Side-chain swaps in a nanobody modelled against an HTH merR-type domain-containing protein

The target was an HTH merR-type domain-containing protein from Hyphomicrobiales, or possibly one domain of it: MSAADASPLVLSRDEAGEFLLPADMLAARFGWPTQTLRDYMRRGLVASRVERGEGEDAGRWRLSVRCGNRRWQAVVEADGTVGTQHVEVLSAGAPKPSR

The starting binder was a nanobody of 126 residues: QVQLVESGGGLVQPGGSLRLSCVASGFKDLFSGSSAMGWFRQAPGKEREGLSRIDGGPDGTTSYSDSVKGRFTISRDNAKNTVYLQMNSLKPEDTAVYYCARREGSGGPKGLYLYWGQGTQVTVSS

Predicted structure:
């Protein structure tokens, strides 16, 4: 793990406090070139959801973005600071055999 | 196929004006009451910042950041699926790549700016 991976990520916000999700950040989390994610966006194949945090995440926001078989999720403070985040790969079936 | 394409950037002297356009395609109900369009910019070495927003729905409420209020005007043309940013009294510190973005109304209490264009460069210099 490089020291850069430990740096806090802070999302930009508009005047109403709504988050901007940079394409280059999301693409890096998916392990894709940024242009690949932009192509998915142009095709309308990226879905997002913002939920109010509950329980120990009260006062925070849960962001979710799905593209193809990948989903990025994060808990984000009201000021845009990204806390916990992860990417999962959603399987539709058995793994492909290797040779 | 959904797309946002910015245009109208260029080189301009201080005190000058530019009008940016953002043409949206593939969106149903681009200006529905649950959506909004916004302009953002990113200068070299700086964080991307929000500049202006125009809400969906018939009234089209606008808002502006303090850094551009009084100098920039957001507007829209629903028939052309286009949002504009009129930039007047430009200063060297307005030099940046300018992006339009679409705020999606999710099922929750907040939206998210997820769809945006590739950007258009504005350079304010002598």
């Amino acid at each position: 793990m490089s020291a850069a991976d430990a740096s806090p990520l802070v999302l930009s916000r508009d005047e109403a406090g709504e988050f901007l999700l940079p394409a280059d950040m999301l693409a890096a989390r998916f392990g894709w070139p940024t242009q690949t994610l932009r192509d998915y966006m142009r095709r309308g194949l990226v879905a997002s959801r913002v939920e109010r945090g509950e329980g120990e995440d009260a006062g925070r926001w849960r962001l979710s973005v799905r593209c193809g078989n990948r989903r990025w999720q994060a808990v984000v403070e009201a000021d845009g600071t990204v806390g916990t985040q992860h990417v999962e790969v959603l399987s539709a079936g058995a793994p492909k055999p290797s040779r | 196929q959904v797309q946002l394409v910015e245009s109208g950037g260029g080189l301009v002297q201080p005190g000058g004006s530019l009008r940016l356009s953002c043409v949206a395609s593939g969106f149903k109900d681009l200006f529905s009451g649950s959506s909004a369009m916004g302009w953002f910019r990113q200068a070299p070495g700086k964080e991307r910042e929000g500049l202006s927003r125009i809400d969906g729905g018939p009234d089209g409420t606008t808002s502006y950041s303090d850094s551009v209020k009084g100098r920039f005007t957001i507007s829209r043309d629903n028939a052309k699926n286009t949002v504009y940013l009129q930039m007047n009294s430009l200063k060297p510190e307005d030099t940046a790549v300018y992006y339009c973005a679409r705020r999606e109304g999710s099922g929750g209490p907040k939206g998210l700016y997820l769809y945006w264009g590739q950007g258009t460069q504005v350079t304010v210099s002598s």

The site combined a target loop, bearing acidic Asp14 and Glu18 and hydrophobic Phe19, Leu20 and Leu21, with a strand surface around Val50 and Trp61 and a helix carrying Met41. The nanobody met it mainly through CDR3, its third hypervariable loop, helped by Arg53 in CDR2 and several framework residues. Numbering is sequential along each chain and follows no antibody scheme. Nothing here was measured: every structure and every outcome was a computed prediction. Each variant was made from the best design so far and compared with it.

(1) With asparagine in place of Ser106 and tyrosine in place of Lys110, both in CDR3, predicted affinity increased. Ser106 had only grazed the target, whereas Asn106 hydrogen-bonded to the backbone of target Ser48. Tyr110 gave up the lysine's bond to the backbone of target Gly17 but added target Arg52 to the existing packing against Val50 and Trp61, a surface that plausibly suited a flat ring. Either swap could have contributed, and both were carried forward.

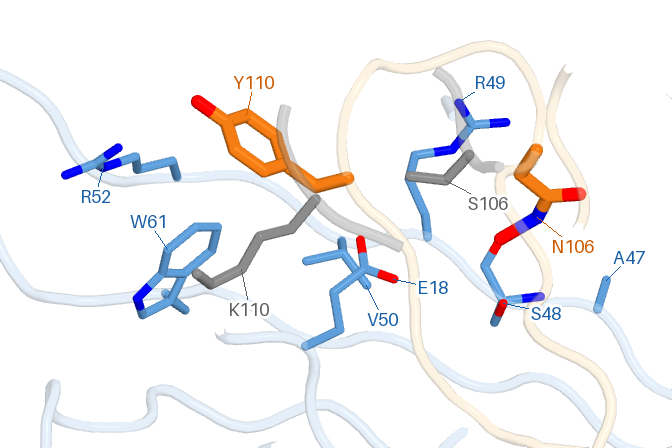
Tyrosine in place of Lys110 and asparagine in place of Ser106, with old side chains gray, new ones orange and target residues, including Ser48, Val50, Arg52 and Trp61, blue. Each close-up shows one of several predicted models, with close polar atoms joined by dashes; the text counts only contacts that most of the models share.

(2) Leucine in place of Arg53, in CDR2, came out behind in the prediction. The arginine had formed salt bridges with target Asp14 and Glu18, which an uncharged leucine cannot do. That loss was the likely cause, although the variant could not be placed reliably on the target.

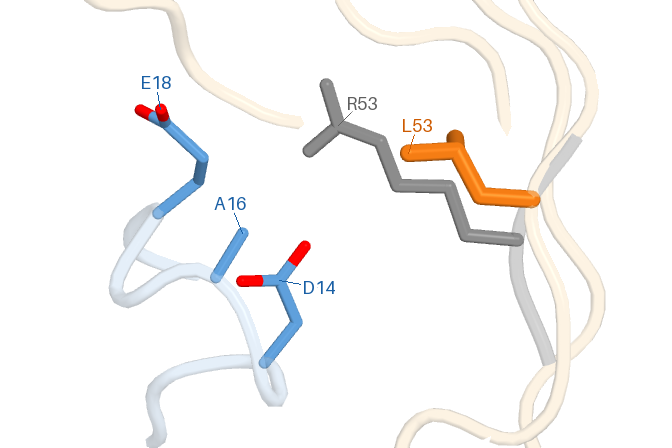
Leucine in place of Arg53, beside target Asp14, Ala16 and Glu18.

(3) Proline in place of Leu112, in CDR3, was predicted to be very harmful. The leucine had nestled among target Phe19, Leu21, Val50 and Leu63, and no trustworthy pose emerged without it. Proline probably filled this hydrophobic patch poorly, and its ring may have distorted the backbone pairing made by the binder's neighbouring Tyr113.

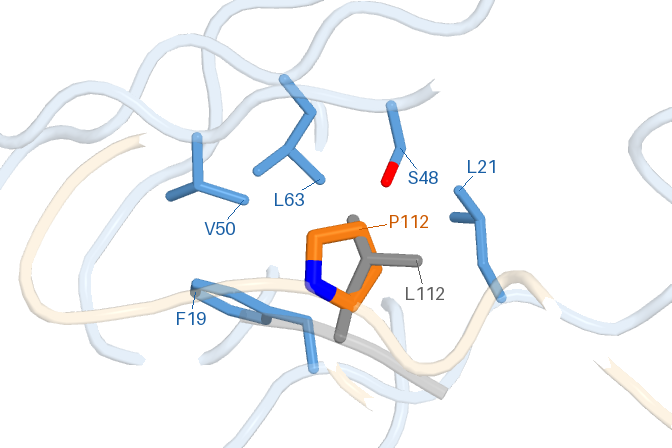
Proline in place of Leu112, with target Phe19, Leu21, Val50 and Leu63.

(4) Serine in place of Asn106, together with proline in place of Leu112, came out far behind in the prediction. The swaps removed the side chains that had bonded to target Ser48 and filled the hydrophobic patch, and the resulting pose was uncertain. Since the proline alone had been so damaging, little could be learned about the serine.

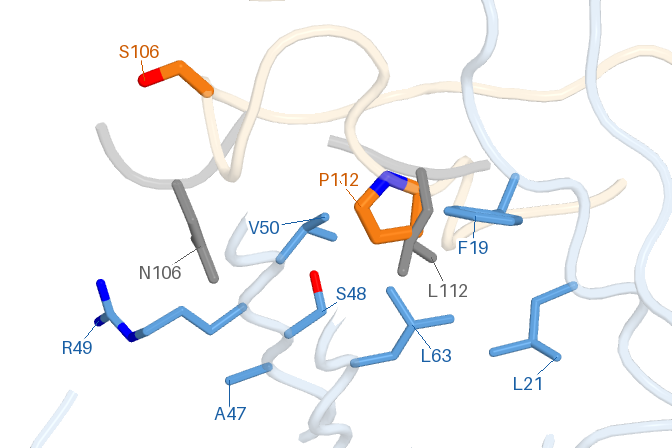
Proline in place of Leu112 and serine in place of Asn106, laid onto the earlier design's pose near target Phe19, Leu21 and Ser48.

(5) Glycine in place of Tyr110 and isoleucine in place of Leu114 left predicted affinity about the same. Gly110 only brushed target Glu18 and Val50, while Ile114 lay against target Leu21 as the leucine had. Binder Gly111 gained a backbone hydrogen bond with target Phe19, which may have offset the missing ring and lost contacts with target Ser48 and Leu63. Neither swap was kept.

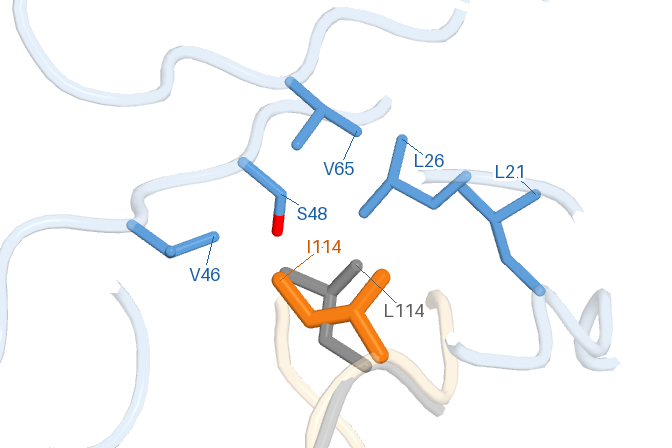
Isoleucine in place of Leu114, among target Leu21, Leu26, Val46 and Val65.

(6) The modelled interface deteriorated with lysine in place of Arg53 and alanine in place of Tyr115. Despite its positive charge, the lysine reproduced neither salt bridge to target Asp14 and Glu18. Ala115 made no lasting contact where the tyrosine had rested on target Met41 and bonded to the backbone of Val46. Binder Leu112 also lost some packing, and the decline could not be assigned to one swap.

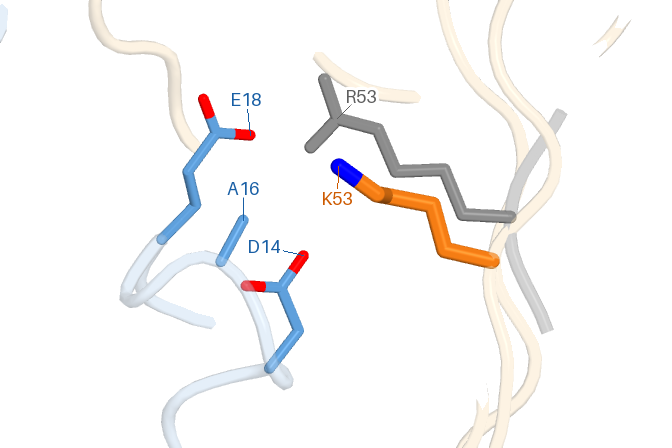
Lysine in place of Arg53, near target Asp14, Ala16 and Glu18.

(7) Glutamate in place of Gly111 and phenylalanine in place of Tyr115 sharply decreased predicted affinity. No dependable pose was available to explain this. The glycine backbone had bonded to target Glu18, so an acid here may have been repelled, while phenylalanine lacked the hydroxyl for the bond to target Val46.

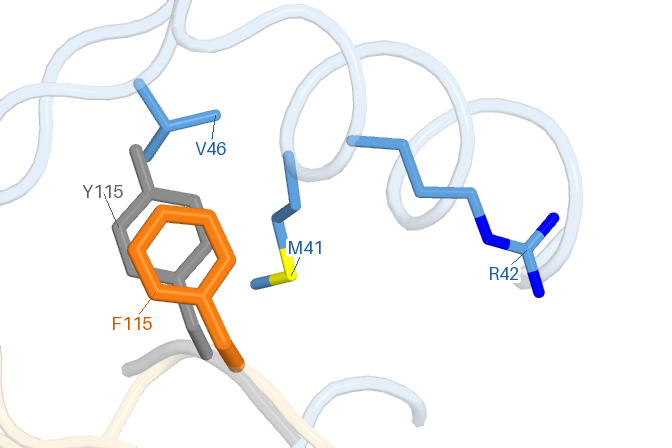
Phenylalanine in place of Tyr115, with target Met41, Arg42 and Val46.

(8) On its own, aspartate in place of Gly111 was predicted to be harmful. The backbone hydrogen bond to target Glu18 gave way to a faint contact with target Ser48, and binder Tyr110 no longer lay against target Arg52. Negative charge near the acidic loop, or the loss of glycine's backbone freedom, could have been responsible.

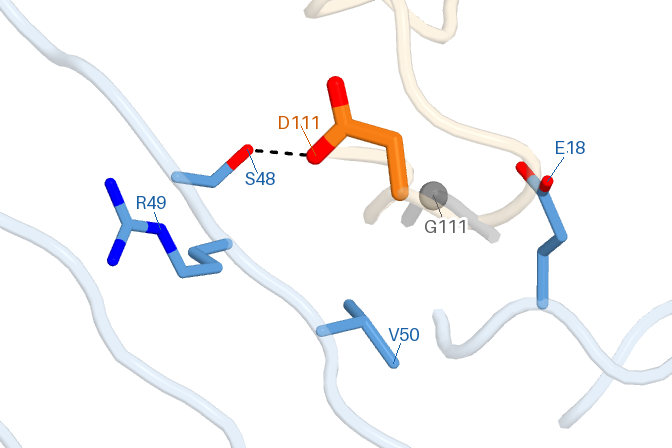
Aspartate in place of Gly111, with target Glu18, Ser48, Arg49 and Val50.

(9) A variant with serine in place of both Asn106 and Gly111 came out roughly level in the prediction. The pose shifted, and Ser111 made contacts previously held by binder Tyr113, including backbone bonds with target Phe19 and Leu21, suggesting that CDR3 had slid along the site. Ser106 had no stable partner. Binder Arg53 and Arg103 lost their salt bridges to target Glu18, although Arg53 found target Glu15 instead. The variant was not retained.

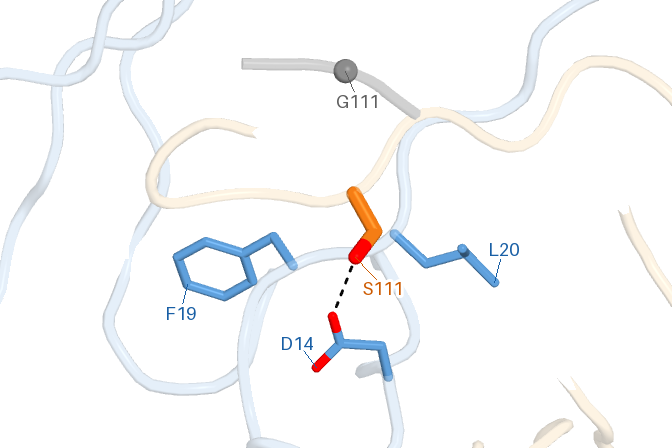
Serine in place of Gly111, with the old binder laid onto the new pose beside target Asp14, Phe19 and Leu20.

(10) With tyrosine in place of Gly105 and tryptophan in place of Tyr113, the modelled interface improved greatly. Trp113 preserved the hydrogen bond to target Asp14, the packing on Leu20 and the backbone pairing with Phe19 and Leu21. Binder position 105 had no persistent contact before or after, so the contacts did not explain the gain. The larger indole may have covered the target loop better, or Tyr105 may have stiffened CDR3. Both swaps were carried forward.

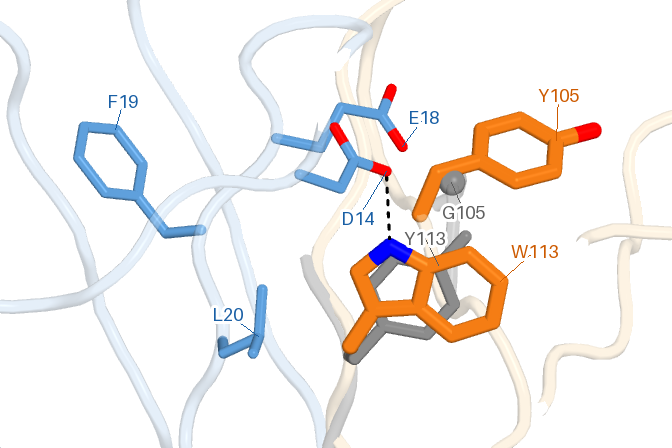
Tryptophan in place of Tyr113 and tyrosine in place of Gly105, with target Asp14, Glu18, Phe19 and Leu20.

(11) Glycine in place of Glu104, in CDR3, was predicted to be helpful. Both residues merely skimmed target Ser48, leaving the reason open. Removing a negative charge near an acidic site, or letting the loop bend more easily, might have helped. This swap joined the best design so far.

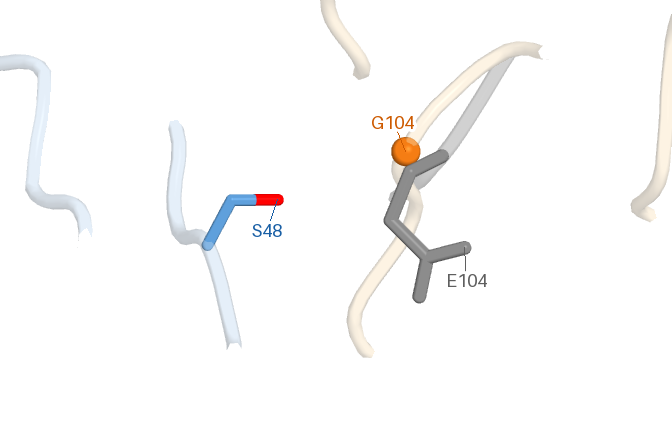
Glycine in place of Glu104, near target Ser48.

(12) Predicted affinity decreased with asparagine in place of Arg103. The arginine had lain against target Glu18 and formed a salt bridge with it, whereas the shorter, neutral asparagine offered only a hydrogen bond. This carboxylate apparently favored a long, positively charged partner.

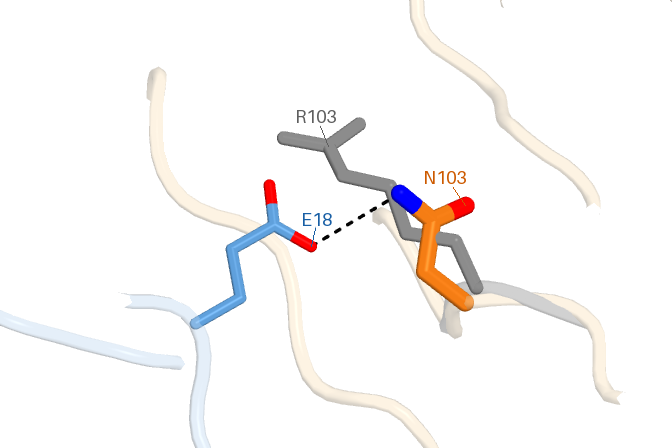
Asparagine in place of Arg103, beside target Glu18.

(13) Lysine in place of Trp113, combined with isoleucine in place of Leu114, fell far behind in the prediction. The tryptophan had covered target Leu20 and bonded to Asp14, and the leucine by now rested on target Met41 and Val65. The variant's position was too uncertain to read new contacts, but a flexible, charged lysine seemed a poor substitute for a broad ring.

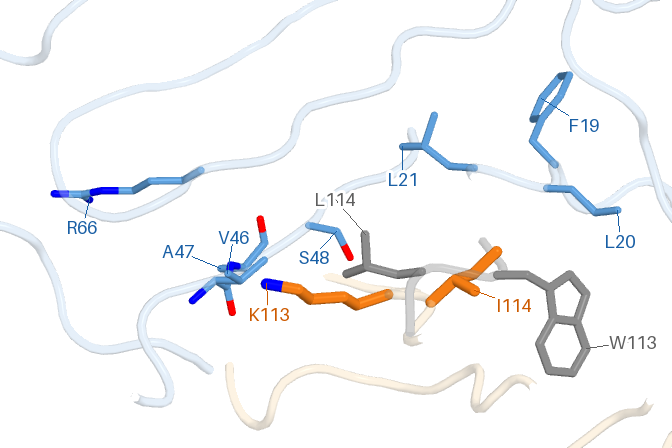
Lysine in place of Trp113 and isoleucine in place of Leu114, laid onto the earlier design's pose near target Phe19, Leu20, Leu21 and Val46.

(14) Isoleucine in place of Leu114, taken alone, was predicted to be harmless but brought no gain and was not kept. Packing against target Met41 and Val65 loosened to glancing contacts with Leu21, Met41, Val46 and Ser48. This tolerance pointed to Lys113 as the main liability in the preceding variant.

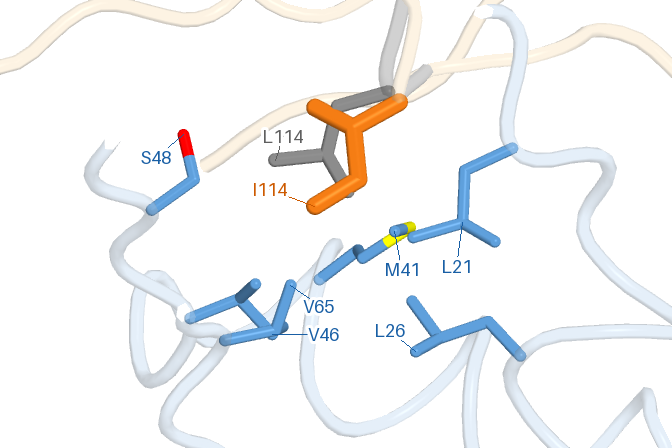
Isoleucine in place of Leu114, with target Leu21, Met41, Val46 and Val65.

(15) Threonine in place of Tyr110 and phenylalanine in place of Tyr115 made the modelled interface deteriorate severely. Thr110 still touched target Trp61 but exchanged Val50 and Arg52 for Glu18 and Phe19. Phe115 sat on target Met41 as the tyrosine had. The contacts cast more suspicion on position 110, although neither swap was tested alone.

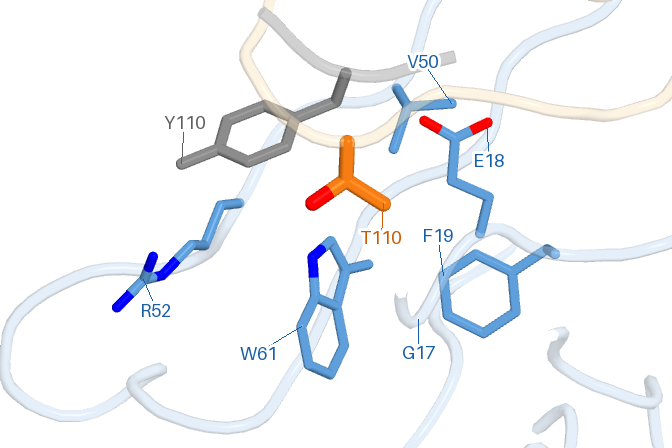
Threonine in place of Tyr110, with target Glu18, Phe19, Val50, Arg52 and Trp61.

(16) Isoleucine in place of Tyr110 with phenylalanine in place of Leu112 caused a large decrease in predicted affinity. The binder adopted a different pose, with Ile110 against target Ser48, Val50 and Leu63, away from Arg52 and Trp61. Phe112 kept target Leu21 but left Val50 for Ala23, Leu26, Met41 and Val65. These new hydrophobic contacts apparently did not make up for the original arrangement.

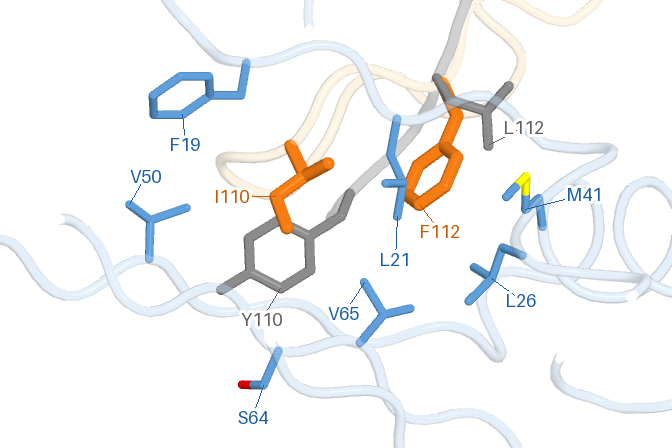
Isoleucine in place of Tyr110 and phenylalanine in place of Leu112, with the old binder laid onto the new pose near target Leu21, Met41, Val50 and Val65.

(17) Lysine in place of Tyr110, a return to the starting residue, was predicted to be strongly harmful. Where the ring had spanned target Val50, Arg52 and Trp61, the lysine scarcely reached Ala16, Glu18 and Val50. This single swap showed the advantage of tyrosine over lysine, probably because it packed broadly and brought no positive charge near target Arg52.

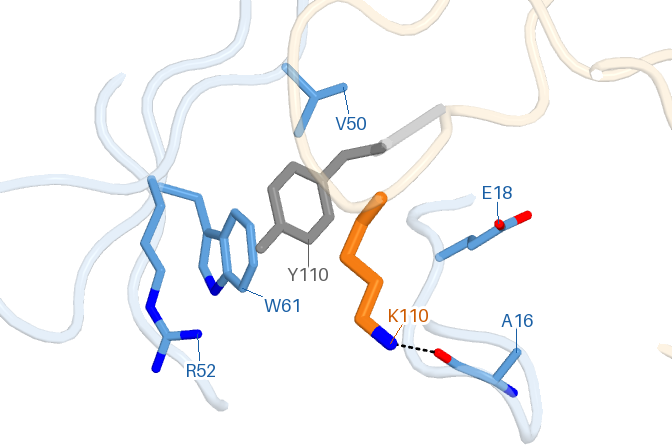
Lysine in place of Tyr110, with target Glu18, Val50, Arg52 and Trp61.

(18) The variant carrying serine in place of Arg53 and proline in place of Tyr105 came out behind in the prediction. Neither new residue held a contact, and target Glu18 lost its salt bridges to both binder Arg53 and Arg103. Tyr105 had only brushed target Ser48 and Arg99, so lost charge pairing was a plausible cause, though proline may also have reshaped CDR3.

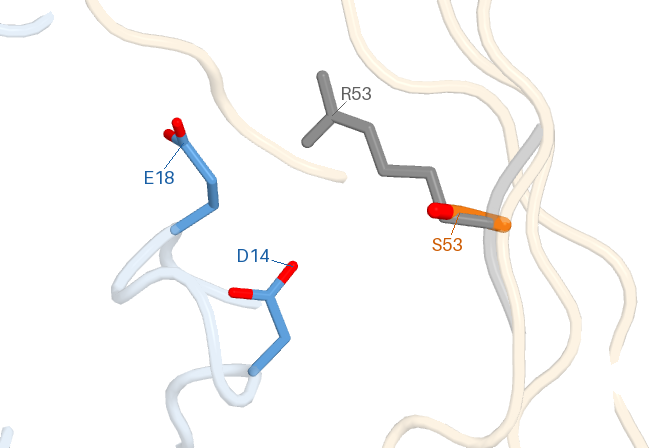
Serine in place of Arg53, beside target Asp14 and Glu18.

(19) With alanine in place of Gly111 and asparagine in place of Tyr115, predicted affinity decreased steeply. The model settled on no credible pose. Alanine may have disturbed the backbone bond to target Glu18, and a small polar amide was unlikely to replace a ring against target Met41, but the two effects could not be separated.

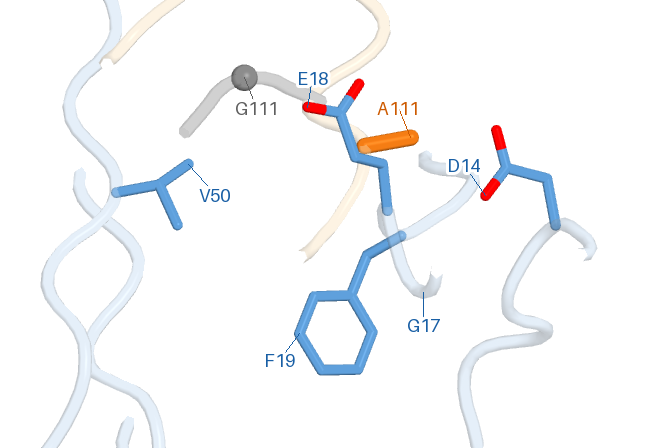
Alanine in place of Gly111, laid onto the earlier design's pose near target Asp14, Glu18, Phe19 and Val50.

The best design overall was variant 11, which carried Gly104, Tyr105, Asn106, Tyr110 and Trp113. It came out far ahead of the starting nanobody in the prediction, and its interface was modelled with confidence.

Its sequence was: QVQLVESGGGLVQPGGSLRLSCVASGFKDLFSGSSAMGWFRQAPGKEREGLSRIDGGPDGTTSYSDSVKGRFTISRDNAKNTVYLQMNSLKPEDTAVYYCARRGYNGGPYGLWLYWGQGTQVTVSS

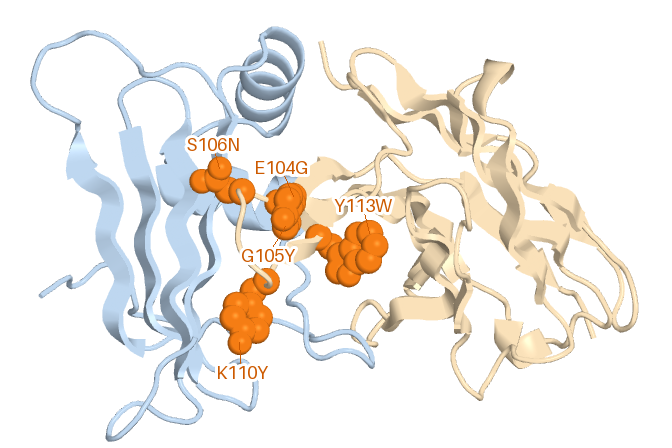
The whole final complex, with the target pale blue, the binder pale orange and the side chains that differ from the start as orange spheres.

The predictions favored a binder whose CDR3 paired its backbone with target Phe19 and Leu21 and laid hydrophobic side chains around them. Tryptophan at 113, introduced together with Tyr105, covered target Leu20 and bonded to Asp14. Leucine at 112 fitted against target Leu21 and Val50, and tyrosine at 110 spanned target Val50, Arg52 and Trp61. Position 114 accepted leucine or isoleucine, Tyr115 rested on target Met41, and framework Trp116 extended the packing over target Leu20 to Pro22. Near the target's acidic loop, the predictions favored arginine at binder positions 53 and 103 and glycine at 111, and they preferred glycine to glutamate at 104.

The swaps to avoid, on the same computed evidence, were removal of either arginine, an acid at 111, proline at 112 and lysine at 110 or 113. Threonine or isoleucine at 110, alanine at 111, phenylalanine at 112 and every replacement of Tyr115 fared poorly, but only alongside other swaps. Glycine at 110 and serine at 111 were tolerated in paired swaps that rearranged the backbone contacts, and neither variant raised predicted affinity.